# Fitting a minibinder to a Moorella helix-turn-helix protein

This site asks a binder to deal with charge and grease at close quarters. On the target, a helix-turn-helix protein from Moorella, arginines, lysines and glutamates lie beside nonpolar side chains. All structures and binding effects here come from computation, not measurement.

Target sequence: MRVELFKARKAKGLTQEKVALAVGIDRTVYTRIERGVRIPTVDVAIKIASLLGKQVEEIFLLENVHETHNFIGTLIPSGTEGK

Starting binder: MNLSRSTRRILRNIVAAFKRGRISARDAIRALDRTFDRVAALTGEMPDDDEEDEFYDAIINAQ

Here is the predicted structure of the unmutated complex.
């Protein structure tokens, strides 16, 4: 589950179906994106973020798995920067 | 939604364990994720979006 995506959608009072309709994708595709089992295209991610009034990185940040795709490769020893 | 009674019991037990302080919110969310993923793999069915929300809301909104 992409928790920040879930929170943002719930804060707007939207169903998964309404979000999917607004961004022009199937509801099941949106459901898989929110569950974290599907990675959206950049275009879809931007549309979802815009609809929810969020930045793409706020709702699609992969901090929990970024040790495999982190820009730094590993956290700097201080580990406190920007977290 | 067509979640079985046994599946709903598992999901409610995860939420109850969180509410009793036995597991963290993070671990409860992961357990919900694994349960829904397992159900989808076994049945080929996805629950209705409002049915999933019930269980995640119970953890995320409870803090």
């Amino acid at each position: 589950m992409r928790v920040e995506l879930f929170k943002a959608r719930k804060a707007k009072g939207l169903t998964q179906e309404k979000v999917a309709l607004a961004v022009g994708i199937d509801r099941t595709v949106y459901t898989r994106i929110e569950r974290g089992v599907r990675i959206p295209t950049v275009d879809v991610a931007i549309k979802i973020a815009s609809l929810l009034g969020k930045q793409v990185e706020e709702i699609f940040l992969l901090e929990n798995v970024h040790e495999t795709h982190n820009f730094i490769g590993t956290l700097i020893p201080s580990g406190t920067e920007g977290k | 939604m067509n979640l079985s009674r046994s599946t709903r019991r598992i999901l409610r037990n995860i939420v109850a364990a969180f509410k009793r302080g036995r597991i963290s919110a993070r671990d409860a969310i992961r357990a919900l994720d694994r349960t829904f993923d397992r159900v989808a793999a076994l049945t080929g069915e996805m629950p209705d979006d409002d049915e999933e929300d019930e269980f995640y809301d119970a953890i995320i909104n409870a803090q």

The binder presents its second and third helices and the loop between them. Mutations always belong to the binder, and each variant is compared with the template, the best design so far.

## The two helical faces

Does D53P+I60V make this a better binder?

Result: No, a worse one is predicted, with no reliable pose. In the template, D53 forms salt bridges with target R9 and K10, while I60 rests on target V3, F6 and K7. Proline removes the charge and can distort a helix, and valine has less reach. Either could be responsible.

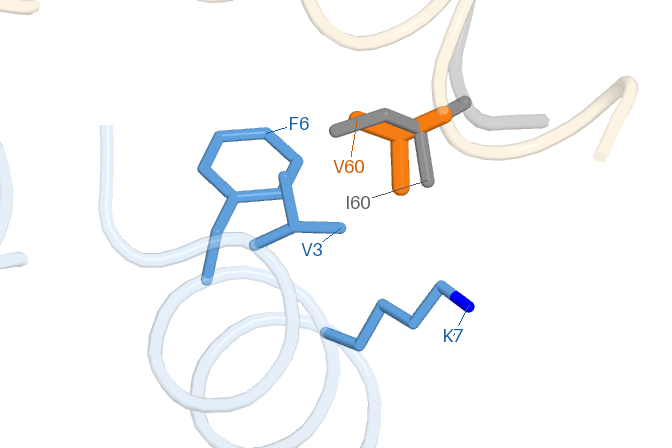
I60V beside target V3, F6 and K7, overlaid on the template's pose, with old side chains gray, new ones orange and target residues blue. Only one of the repeated predictions is pictured each time, with dashes for its possible hydrogen bonds; the discussion ignores those that don't recur across predictions.

Does I29W+D33L+E52T leave binding intact?

Result: No, it is predicted to impair binding, and the placement becomes uncertain. Tryptophan adds bulk where I29 meets target V3, while the other mutations remove acids that pair with target R35. Their effects cannot be separated.

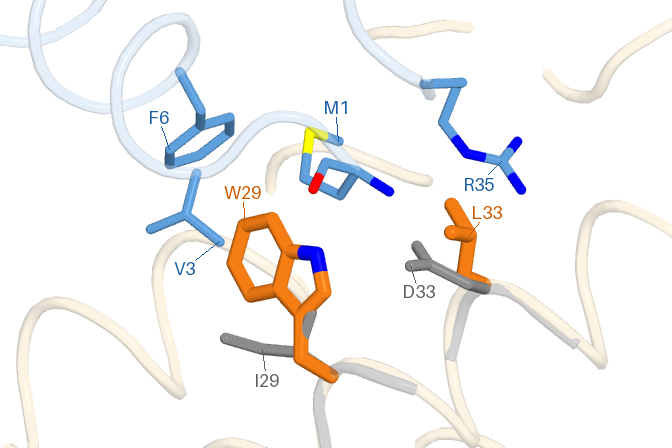
D33L and I29W near target M1, V3, F6 and R35, overlaid on the template's pose.

How would binding shift with D37M+M46K+D53M?

Result: It would likely weaken, with no dependable pose. Methionines replace the acids facing target R35, R9 and K10, and lysine replaces the loop residue touching target T31. Making the binder more positive plausibly suits this basic surface poorly.

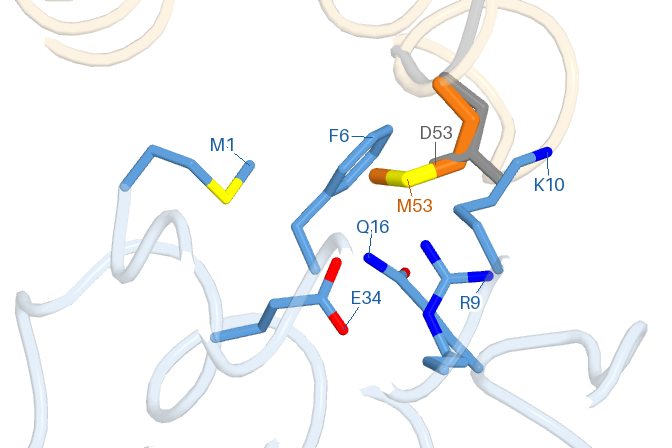
D53M near target F6, R9, K10 and E34, overlaid on the template's pose.

What is the effect of D53W?

Result: Unfavourable: predicted binding suffers, and no convincing pose emerges. D53 touches target F6 and lies near the like-charged E34, but tryptophan cannot replace its salt bridges to R9 and K10. Lost charge, added bulk or both may explain this.

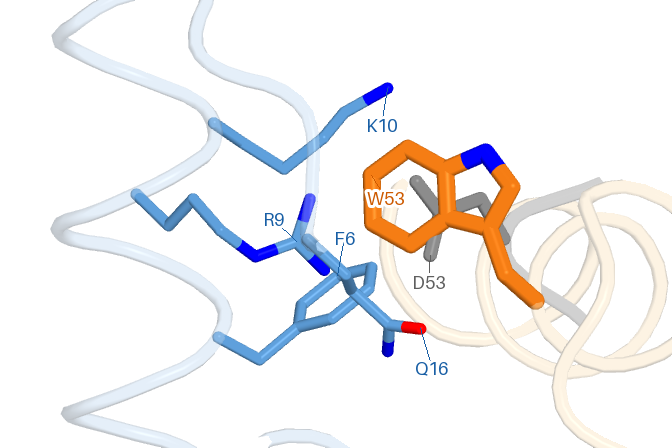
D53W with target F6, R9, K10 and Q16.

How does F36L+D37E fare against the template?

Result: It fares better in the prediction and becomes the template. Leucine lies against target R35, as phenylalanine did. The longer E37 keeps the R35 salt bridge, adds one to target R32, and touches R35 and V37. Extra reach is a plausible benefit, though neither mutation is tried alone.

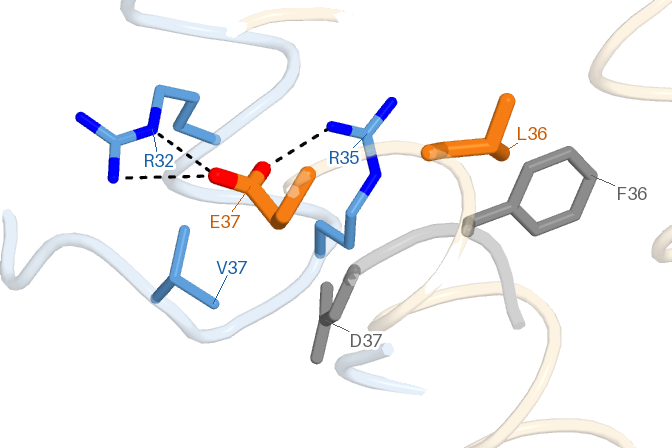
D37E and F36L with target R32, R35 and V37.

## Contacts with target M1 and its neighbours

Does Y56M make this a better binder?

Result: No, the model gives a worse one. Both side chains touch target M1 and F6, so the contacts alone do not explain it. A flat, rigid ring may fit there better than a flexible chain.

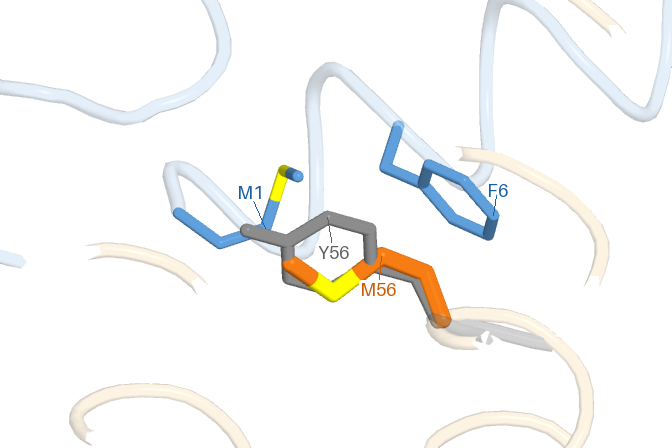
Y56M with target M1 and F6, the template overlaid on the variant's pose.

Does D49E+Y56M leave binding intact?

Result: No, modelled binding is impaired, and the pose shifts. E49 keeps the aspartate's hydrogen bonds to the backbone of target Q16 and E17 but loses its salt bridge to R27. Binder L36 also slips off target R35. Since Y56M is unfavourable alone, D49E cannot be singled out.

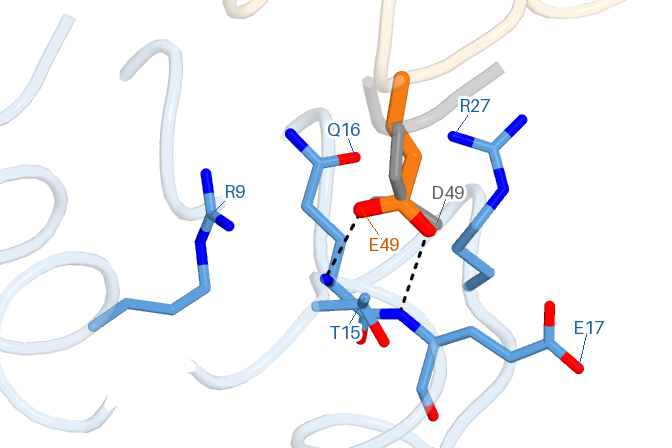
D49E with target R9, T15, Q16, E17 and R27.

How would binding shift with D33V?

Result: It would probably strengthen greatly, and this variant becomes the template. D33 touches target M1 and R35 and hydrogen-bonds to the M1 backbone, but in the outgoing template it has no salt bridge to R35. Valine gives up the hydrogen bond and rests against R35, while binder M46 gains contact with target R27, and D53 with F6. A compact nonpolar group may avoid the cost of stripping water from a poorly paired charge.

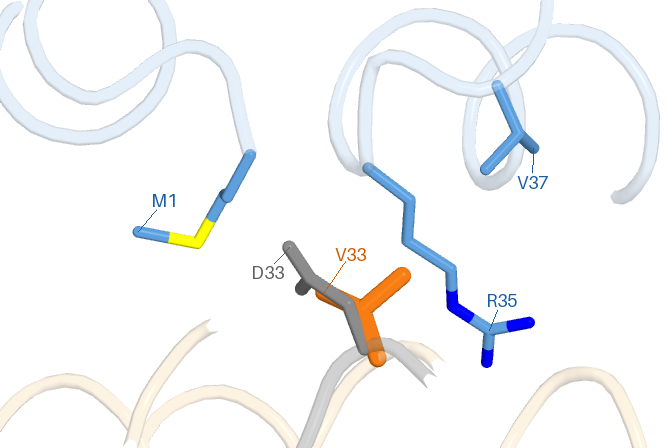
D33V with target M1, R35 and V37.

## The connecting loop and the third helix

What is the effect of L36W+P47Y+D50T?

Result: Strongly unfavourable: predicted binding suffers badly. W36 only grazes target R35, which leucine packed against. Y47 hydrogen-bonds to R35 in place of proline's backbone bond to target R27, and binder M46 and D49 also lose R27. Position 50 stays marginal. New contacts from binder E45 suggest a rearranged loop, but no single cause is isolated.

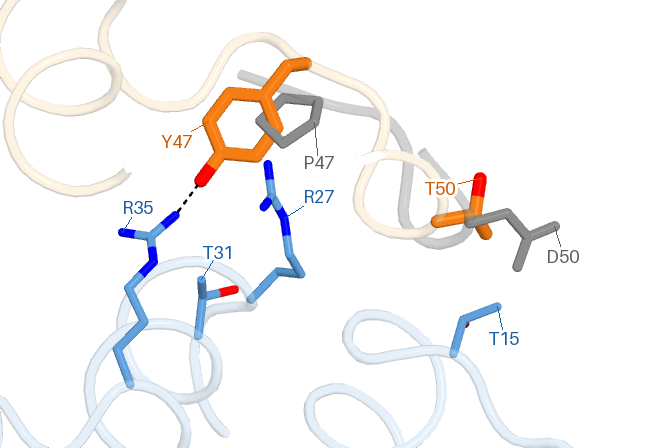
P47Y and D50T with target T15, R27, T31 and R35.

How does Y56M fare against the template that now carries V33?

Result: It is again predicted to fare worse. Methionine still reaches target M1 and F6, but packing is lost elsewhere, including binder D53 against F6. The ring may help seat the whole helix.

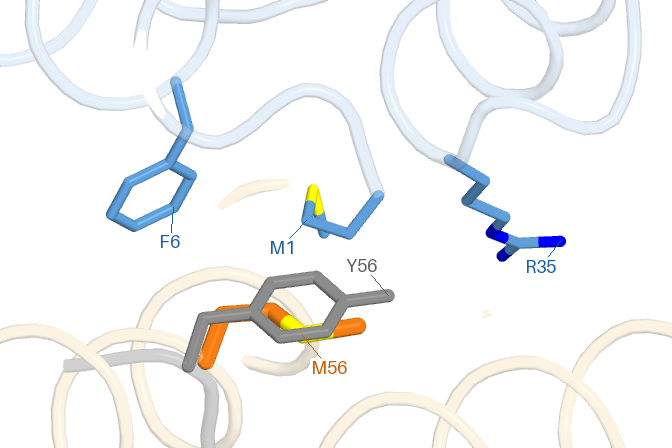
Y56M with target M1, F6 and R35.

Does P47V make this a better binder?

Result: No, a far worse one is expected. The backbone hydrogen bond to target R27 survives, and the contacts offer no explanation. Proline restricts backbone rotation, so it may hold the loop in a useful shape.

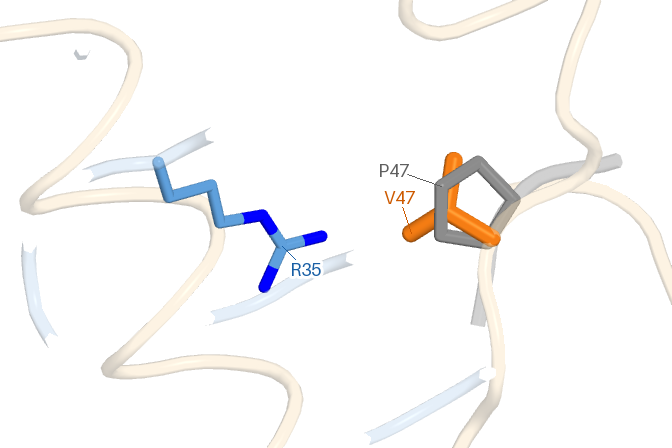
P47V with target R35.

Does D48Q+D49H+D53K leave binding intact?

Result: No, predicted binding is severely impaired, with no trustworthy pose. D48 is peripheral, but D49 pairs with target R27 and accepts hydrogen bonds from the Q16 and E17 backbone. K53 would face the like charges of target R9 and K10. Removing these acids together probably spoils the charge match.

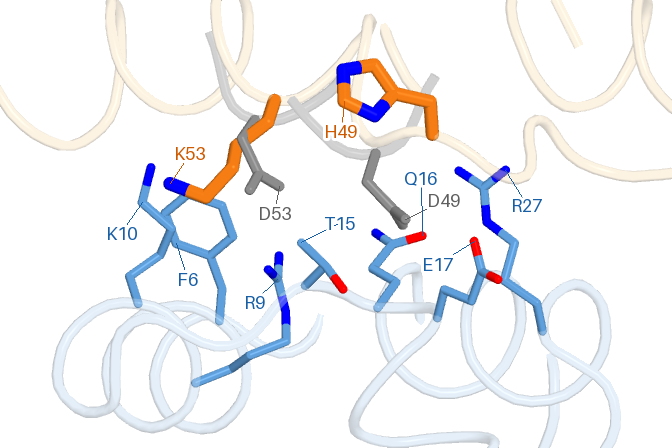
D53K and D49H near target R9, K10, Q16, E17 and R27, overlaid on the template's pose.

How would binding shift with I29F+A40E+D49E?

Result: It would probably strengthen, and all three mutations are carried forward. F29 extends isoleucine's contact with target M1 to V3. E40 forms a salt bridge to target R35, where alanine had no steady contact. E49 keeps the backbone hydrogen bonds and trades the R27 salt bridge for packing, while binder M46 and P47 lose their R27 contacts. The credit cannot be divided.

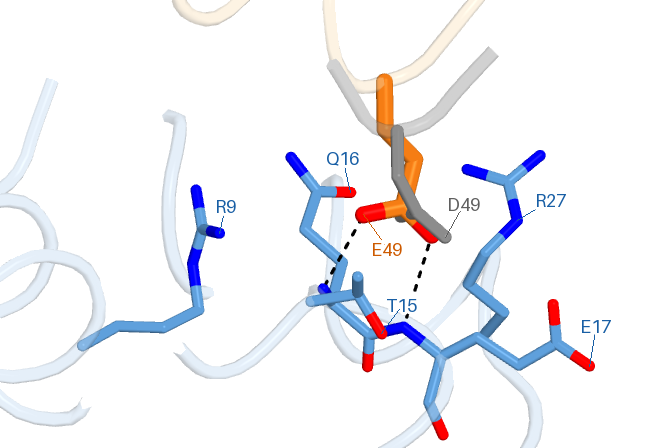
D49E with target R9, T15, Q16, E17 and R27.

## Around target F6 and R35

What is the effect of Y56I?

Result: Unfavourable: computed binding suffers. Isoleucine still touches target M1 and F6, but neighbouring binder D57 loses its salt bridge to target K10. As with methionine, a nonpolar chain seems an incomplete substitute for tyrosine.

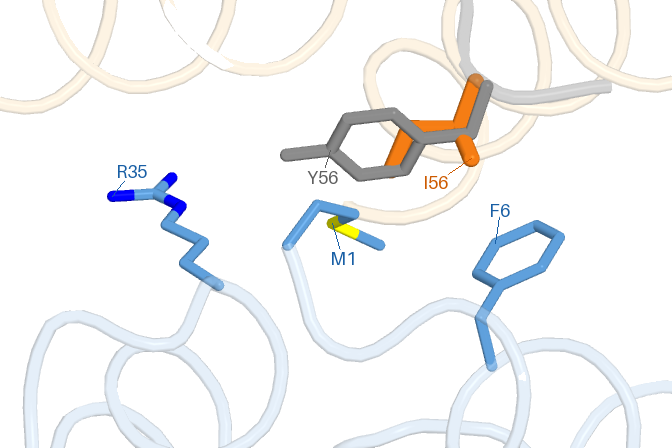
Y56I with target M1, F6 and R35.

How does V33E+E52D fare against the template?

Result: It fares far worse in the model, which cannot place it reliably. Glutamate puts charge back where V33 nestles against target M1 and R35, and aspartate shortens the reach of position 52 toward R35. Either might be costly.

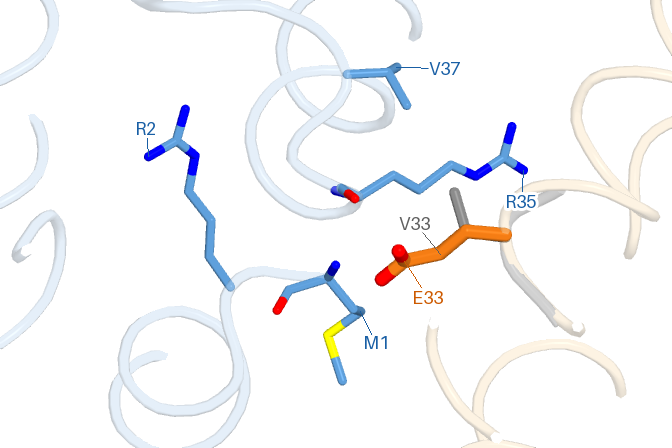
V33E near target M1, R2, R35 and V37, overlaid on the template's pose.

Does V33T+E37N make this a better binder?

Result: No, a far worse one is predicted. Threonine has valine's shape but is polar, and it keeps contact with target R35 while losing M1. Neutral N37 gives up the salt bridges to target R32 and R35, and binder L36 loses R35 too. Both mutations may contribute.

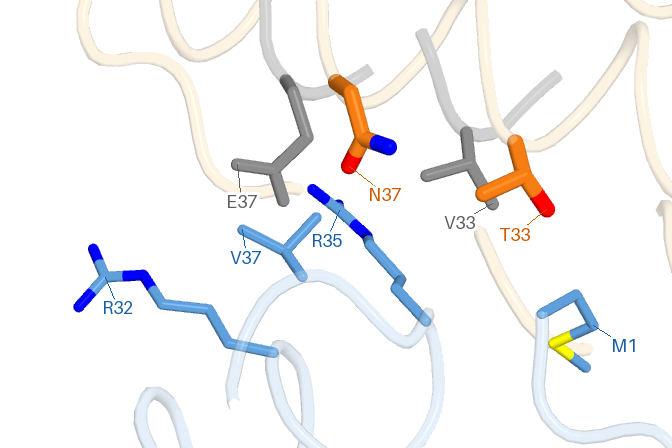
V33T and E37N with target M1, R32, R35 and V37.

## What the target wants

The best design carries I29F+D33V+F36L+D37E+A40E+D49E. It has a confidently modelled interface and is predicted to bind far better than the starting binder.

Final binder: MNLSRSTRRILRNIVAAFKRGRISARDAFRALVRTLERVEALTGEMPDEDEEDEFYDAIINAQ

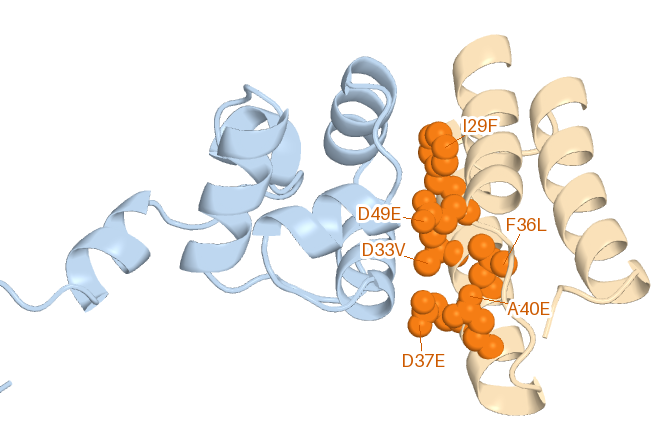
The final complex, with the target pale blue, the binder pale orange and side chains that differ from the start as orange spheres.

The predictions favor a nonpolar centre bordered by acids. Binder F29, Y56 and I60 cover target M1, V3 and F6, while V33 and L36 lie along R35. Around them, E37, E40 and E52 pair with target R35, E37 also with R32, D53 with R9 and K10, and D57 with K10. E49 accepts hydrogen bonds from the backbone of target Q16 and E17, and binder R26 meets target E63.

Single mutations give the clearest guidance: valine over aspartate at 33, proline over valine at 47, aspartate over tryptophan at 53, and tyrosine over methionine or isoleucine at 56. The combined variants suggest, less firmly, avoiding polar side chains at 33, great bulk at 36, and loss of the acids at 37, 49 and 53.